The target was a lipocalin-like domain-containing protein from Pseudomonadota, possibly a single domain of the full protein.

Target sequence: MTLVGAWLVDETDELALARLGNVLLEFDESGGLRYTIREHDKRQIINLRYRVEGSTIVTDQPSAPQVERTQFSFAEDGVLTLAFGGIPYRFVRAPGS

Starting nanobody, numbered sequentially along the chain: QVQLQESGGGLVQAGGSLRLSCAASGRSLRFYSVGWFRQAPGKEREFVATISGRDGKTYYTDSVKGRFTISRDNAKNTVYLQMNSLKPDDTAVYYCAARLNPFSTRAGQESFDYWGQGTQVTVSS

In silico complex, binder last:
């Protein structure tokens, strides 16, 4: 199981949709992470740096360097879980990724 | 690009109240964490309060707990700071700031990407 690739908020996770929105995550092999909130006619994008330490995503934002740690896990069905503020949110791998 | 504009500052007697507003344009603040910071003359800018974009949780610096309340009105794309029981030590320029990054949990000003111009609050004794 690898983070690399693209992930979408799981449509069945109603809490994630309500609190995060229709999110697309894109982890590249070079440590780049693009976070996109897809609204019906707009996109809100932030670019981050990331690395993995065990079950933790370690991120910072290049414009305001500040190291943060986010717990993650993979479920048996391949769903990615990210614990923002200790609350797990579900992501599914995007088609073709 | 989100643009922030503070309003509601002014001169008030100690023990009085003010409500600051932070109106956003360009993008919805719905998913942003929004914070208030303040800077008194000769001091570093300091954290006052935040409201999380993803779960609505609020955090306050100790000196304002019980007196200040941060809130959000998504329909007006505006965040408020209700300031009660004001003290002369609350005198400062108050800044609104916004952060989209959901991976950040810190209240430090360095984690915020968008800033307003500031509004002066003066509390007289």
């Amino acid at each position: 199981m690898t983070l690399v690739g693209a992930w979408l908020v799981d449509e069945t996770d109603e809490l994630a949709l309500a609190r995060l929105g229709n999110v697309l995550l894109e982890f590249d092999e070079s440590g780049g992470l693009r976070y996109t909130i897809r609204e019906h006619d707009k996109r809100q994008i932030i670019n981050l740096r990331y690395r993995v330490e065990g079950s933790t995503i370690v991120t910072d934002q290049p414009s305001a360097p500040q190291v943060e740690r986010t717990q993650f896990s993979f479920a048996e069905d391949g769903v990615l879980t990210l614990a923002f503020g200790g609350i797990p949110y579900r992501f599914v791998r995007a088609p073709g990724s | 690009q989100v643009q922030l504009q503070e309003s509601g500052g002014g001169l008030v007697q100690a023990g009085g109240s003010l409500r600051l507003s932070c109106a956003a344009s360009g993008r919805s603040l719905r998913f942003y964490s929004v914070g208030w910071f303040r800077q008194a003359p000769g001091k570093e800018r300091e954290f006052v309060a935040t409201i999380s974009g993803r779960d609505g949780k609020t955090y306050y610096t100790d000196s304002v707990k019980g007196r200040f309340t941060i809130s959000r009105d998504n329909a007006k794309n505006t965040v408020y700071l209700q300031m009660n029981s004001l003290k002369p030590d609350d005198t400062a320029v108050y800044y609104c700031a916004a952060r989209l990054n959901p991976f950040s949990t810190r209240a430090g000003q360095e984690s915020f990407d968008y800033w307003g111009q500031g509004t002066q609050v003066t509390v007289s004794s």

All structures and effects described here came from computational prediction, and none was measured.

F103Y made the modelled interaction much weaker. In the parent sequence, Phe103 of CDR3 lay against the target's Leu33, Tyr35, Leu48, Thr59, Thr70 and Phe84, whereas the mutant could not be placed reliably. Tyrosine adds only a hydroxyl, which this largely nonpolar pocket probably could not accommodate or supply with a partner.

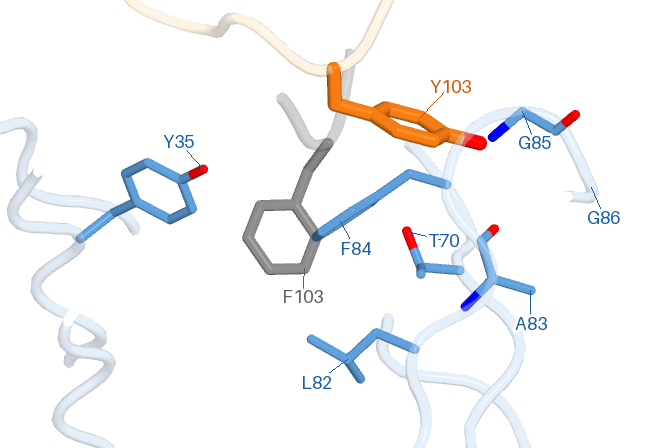
F103Y laid onto the parent pose near target Tyr35, Thr70 and Phe84, with the old side chain gray, the new one orange and target residues blue. Only one of the repeated predictions is pictured each time, with dashes for its possible hydrogen bonds; the discussion ignores those that don't recur across predictions.

F31Q+T105R also greatly weakened the modelled interaction, leaving the binding geometry uncertain. Phe31 in CDR1 had covered target Arg19, Leu20, Gly21 and Ile37, and Thr105 in CDR3 had hydrogen-bonded to target Glu68. Losing either the aromatic surface or the small hydroxyl side chain could have been responsible.

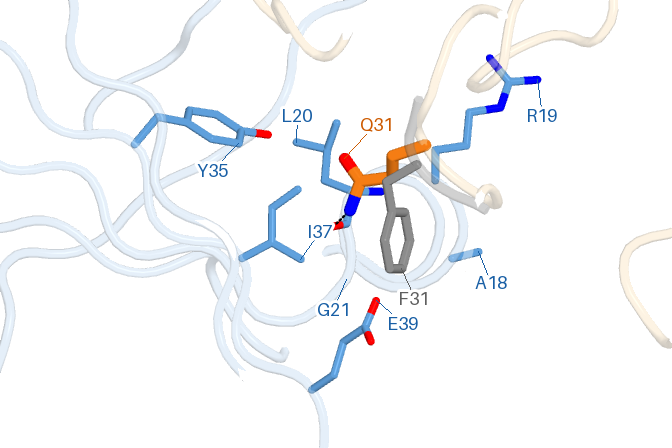
F31Q beside target Arg19, Leu20, Gly21 and Ile37.

With R27P+R54V, the modelled interaction became stronger, and this mutant became the parent sequence. Pro27 in CDR1 rested on target Gln44, as arginine had. Val54 in CDR2 kept the contact with target Phe84, reached Leu20 and formed a backbone hydrogen bond to Tyr89. Nearby, binder Phe31 gained target Glu39 and binder Asp55 made a backbone hydrogen bond to target Arg19, while binder Phe103 exchanged target Tyr35 for Leu25. Valine plausibly suited its hydrophobic neighbours better than arginine, although neither replacement was tested alone.

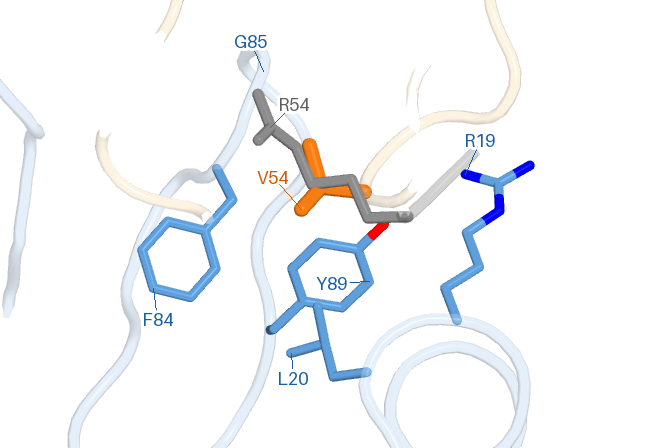
R54V among target Leu20, Phe84 and Tyr89.

The CDR3 pair T105N+D113N gave a weaker modelled interaction and was discarded. Thr105 had hydrogen-bonded to target Glu68 through both backbone and side chain, but Asn105 only grazed it. Asn113 bonded to target Gln61 and Ser63, where aspartate had made little contact, yet these new bonds did not bring a net gain.

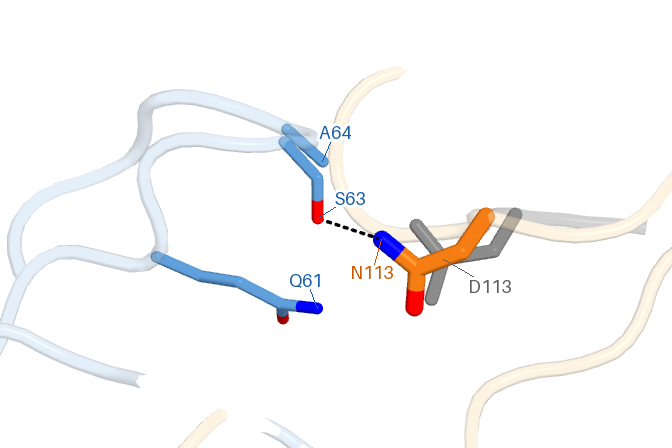
D113N next to target Gln61 and Ser63.

F31R+P102V left the modelled interaction far weaker, with no dependable pose. It put a charge in place of the Phe31 ring and removed Pro102, which had held CDR3 against target Tyr35 and Phe84. Both nonpolar packing and proline's restraint on the loop may have suffered.

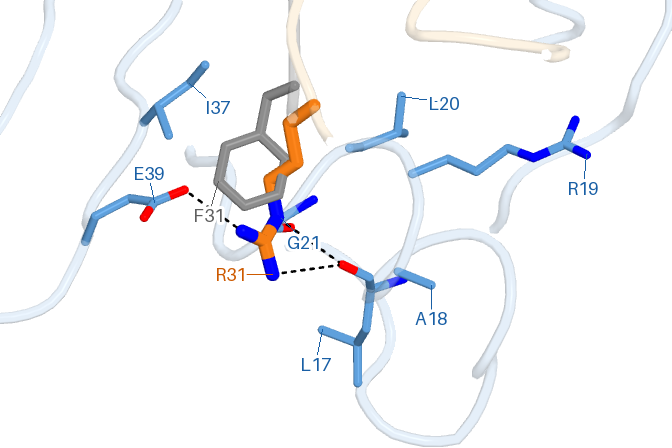
F31R near target Arg19, Leu20, Ile37 and Glu39.

After R106S, the modelled interaction was essentially unchanged, and the parent sequence was retained. The salt bridge from Arg106 in CDR3 to target Glu68 gave way to a serine hydrogen bond with target Gln66, and binder Asp55 lost its backbone bond to target Arg19. The salt bridge thus appeared replaceable by another polar contact.

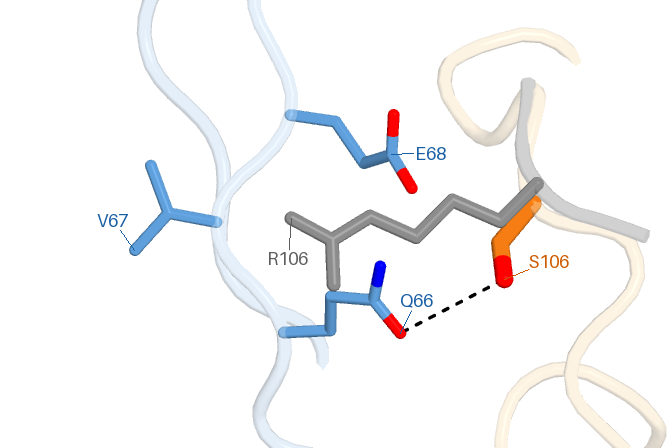
R106S alongside target Gln66 and Glu68.

S28R+N101M sharply weakened the modelled interaction, and no reliable complex emerged. Ser28 in CDR1 had only brushed target Glu39, whereas Asn101 in CDR3 had touched target Leu48 and hydrogen-bonded to Gln61. Methionine cannot reproduce that amide bond, a likely cost, though the bulky Arg28 may also have interfered.

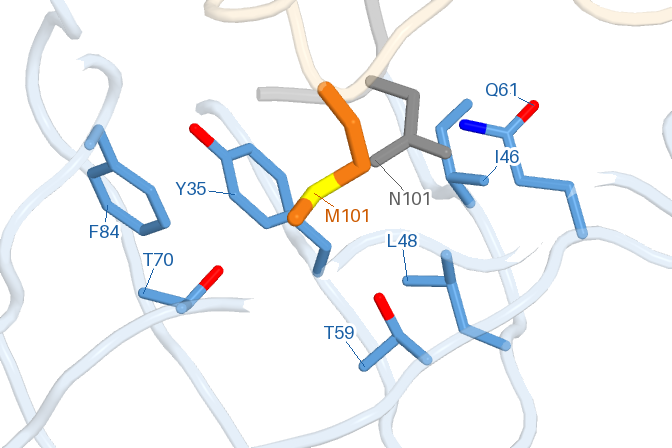
N101M near target Ile46, Leu48 and Gln61.

For F31W, the modelled interaction was much weaker and the pose unresolved. Phenylalanine had fitted between the target's Arg19–Gly21 stretch and its Ile37 and Glu39. Aromatic character was evidently insufficient, and the larger indole probably exceeded the available space.

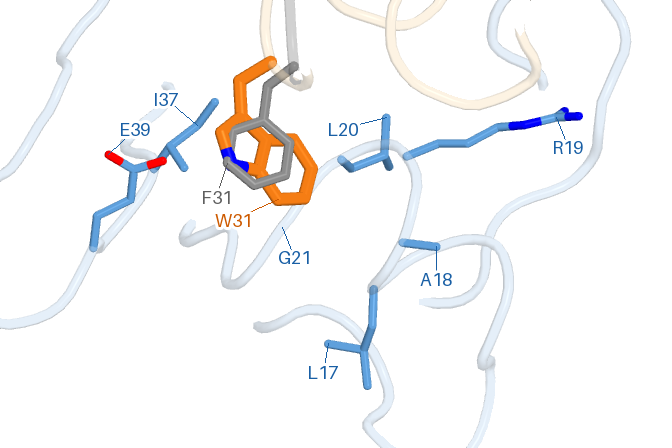
F31W laid onto the parent pose beside target Arg19, Leu20, Ile37 and Glu39.

G53S made the modelled interaction much stronger and was carried forward. The contacts did not explain this: CDR2 position 53 only skimmed target Arg19 before and after, and binder Val54 lost its contact with target Leu20. A small side chain may have steadied the loop relative to flexible glycine.

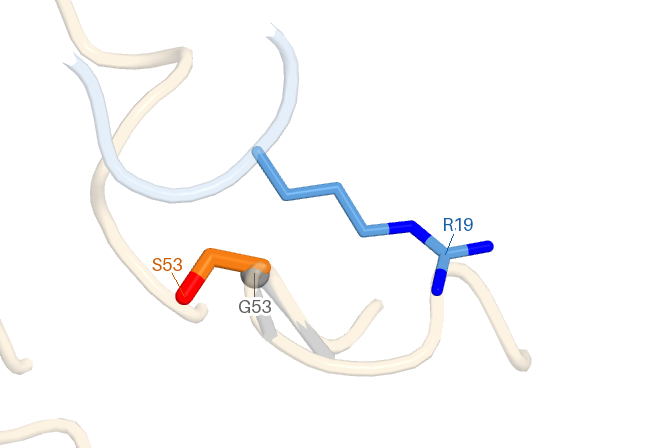
G53S next to target Arg19.

D55R produced a far weaker modelled interaction. Asp55 in CDR2 had made a backbone hydrogen bond to target Arg19 and leaned on Ile87. Arg55 instead met target Gly85, although binder Ser53 gained a bond to the Arg19 backbone. Reversing the charge so close to a target arginine was probably unfavorable.

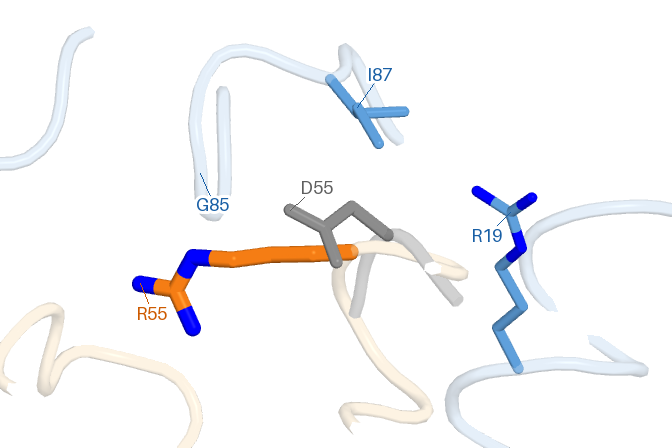
D55R with target Arg19, Gly85 and Ile87.

S28T+S104R strengthened the modelled interaction, yielding a new parent sequence. Thr28 stayed peripheral, lightly touching target Gln44 as well as Glu39. In CDR3, Ser104 had scarcely reached target Glu68, but Arg104 lay along Gln61 and Glu68 and hydrogen-bonded to the Ala64 backbone. Binder Ser111 gained a bond to target Gln66, while binder Thr105 lost its bond to Glu68 and binder Phe103 its contact with Leu25. Arginine's reach and positive charge suited this polar patch, making it the likelier contributor, though it was not isolated.

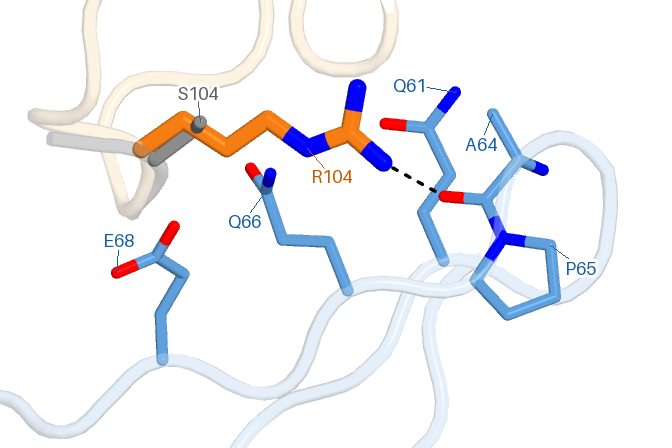
S104R among target Gln61, Ala64 and Glu68.

With N101D+T105N, the modelled interaction became much weaker. Asp101 lost asparagine's hydrogen bond to target Gln61 and found no stable partner, although Asn105 bonded to target Gln66 where threonine had made only glancing contacts. The interface also shifted: binder Val54 and Phe103 gained contacts, but binder Arg30, Tyr32 and Asp55 lost ones with target Ala18, Gln44 and Arg19, respectively. A charge beside the hydrophobic site may have been costly, but Asn105 could not be excluded as a cause.

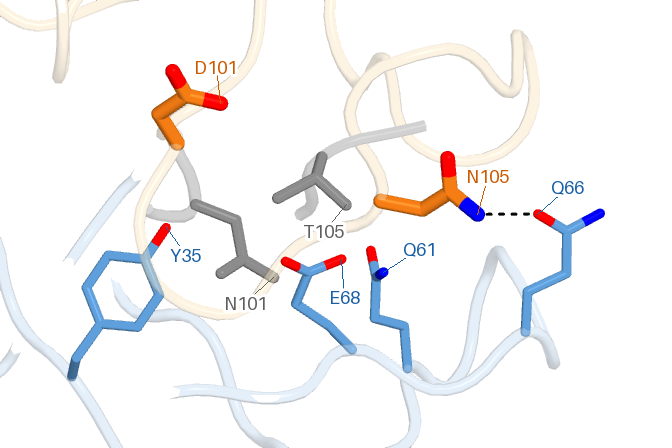
N101D+T105N near target Tyr35, Gln61, Gln66 and Glu68, with the parent binder laid onto the new pose.

T28K+S53E weakened the modelled interaction. Lys28 and Glu53 lay near the oppositely charged target Glu39 and Arg19, respectively, but neither formed a salt bridge, and binder Phe31 lost its contact with Arg19. The longer side chains apparently offered little to offset that disturbance.

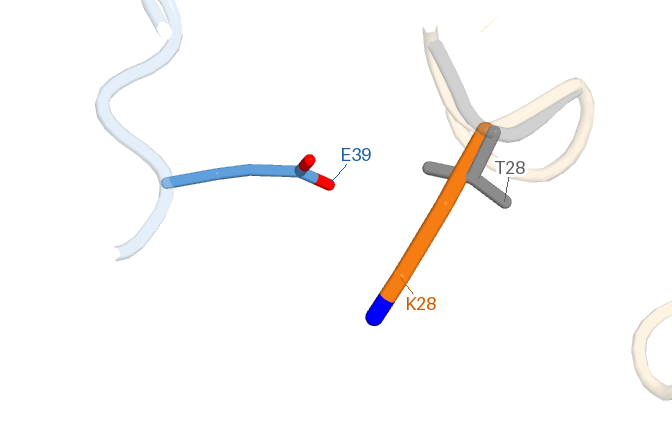
T28K beside target Glu39.

F31L likewise gave a weaker modelled interaction. Leucine retained only target Leu20 from the broad patch that phenylalanine had covered. Binder Thr105 regained its bond to target Glu68, while binder Asp113 lost one to target Gln61. Together with the tryptophan result, this suggested that the site required phenylalanine's size and flat shape as well as its hydrophobicity.

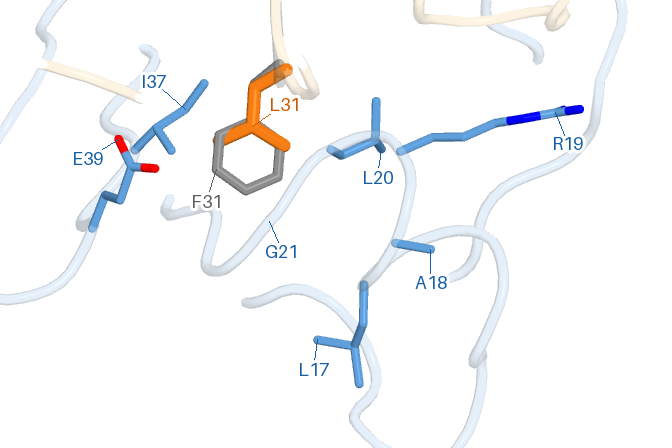
F31L near target Arg19, Leu20, Ile37 and Glu39.

The modelled interaction was far weaker for N101Y+T105N, whose position on the target was uncertain. Tyrosine replaced the small amide bonded to target Gln61 and may have crowded the site. However, Asn105, replacing a threonine that only grazed target Glu68 and Gly85, again prevented a firm attribution.

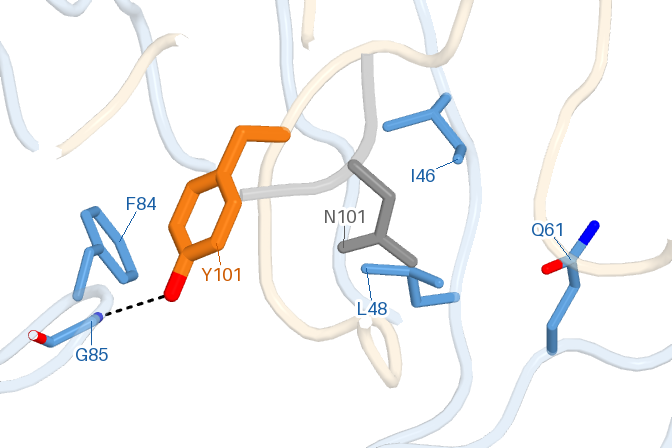
N101Y with target Ile46, Leu48 and Gln61.

S53P+R104F greatly weakened the modelled interaction. Phe104 touched target Gln61, Gln66 and Glu68 but lacked arginine's charge and its bond to the Ala64 backbone, and binder Arg106 lost its bond to the backbone of target Val67. Pro53 remained marginal to target Arg19, while binder Val54 gained contacts with Arg19 and Leu20. Either a nonpolar ring on a polar patch or proline's constraint on CDR2 could have accounted for the loss.

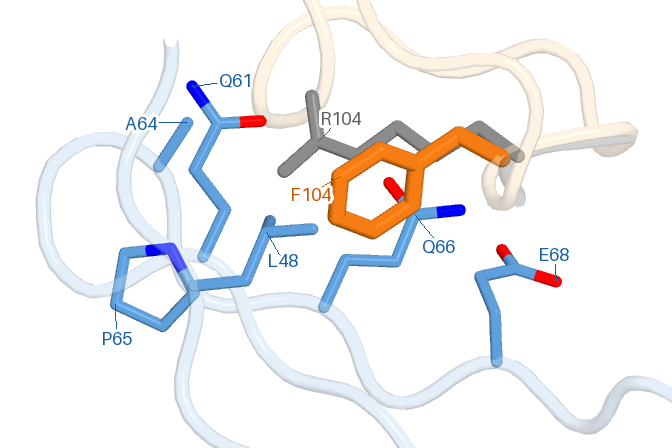
R104F among target Gln61, Ala64, Gln66 and Glu68.

P102L+S111T also left the modelled interaction much weaker, without a trustworthy pose. Pro102 had nestled against target Tyr35 and Phe84, and Ser111 had hydrogen-bonded to target Gln66. Because threonine keeps a hydroxyl, the loss of proline's compact, rigid ring seemed the likelier cause, though this pair could not establish it.

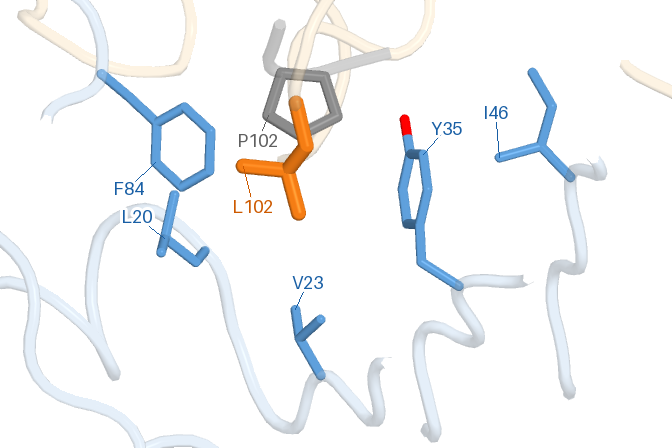
P102L near target Tyr35, Ile46 and Phe84.

The best design carried R27P+S28T+G53S+R54V+S104R. Its modelled interaction was much stronger than that of the starting nanobody, and its interface was predicted with confidence.

Final sequence: QVQLQESGGGLVQAGGSLRLSCAASGPTLRFYSVGWFRQAPGKEREFVATISSVDGKTYYTDSVKGRFTISRDNAKNTVYLQMNSLKPDDTAVYYCAARLNPFRTRAGQESFDYWGQGTQVTVSS

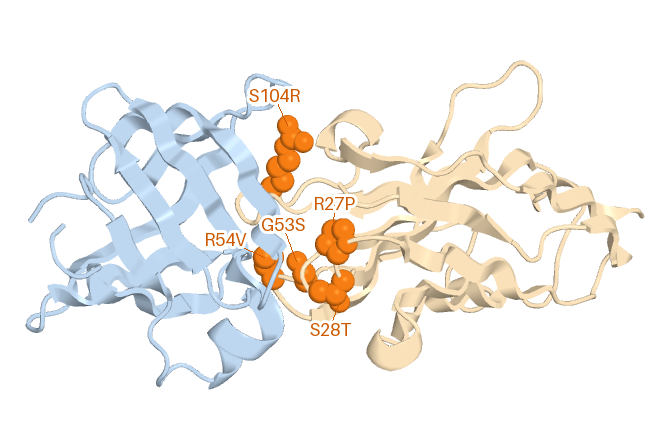
The final complex, with the target pale blue, the binder pale orange and side chains differing from the start shown as orange spheres.

Overall, the predictions favored closely fitting nonpolar side chains at the core of the interface. Binder Phe103 filled the pocket formed by target Leu33, Leu48, Thr59, Thr70 and Phe84, and binder Phe31 covered target Arg19–Gly21, Ile37 and Glu39. Binder Leu100, Pro102 and Val54 extended this packing over target Ile46, Tyr35 and Phe84, respectively.

Around that core, the predictions favored a small serine at binder position 53, Asp55 near target Arg19, the neutral amide of Asn101 at target Gln61, and a long, positive side chain at 104 reaching target Ala64 and Glu68. Position 106 tolerated serine. The clearest changes to avoid were a hydroxyl on Phe103, a larger or smaller side chain at 31, and a positive charge at 55. Replacing Asn101, Pro102 or Thr105 was also disfavored, although that evidence came only from paired replacements.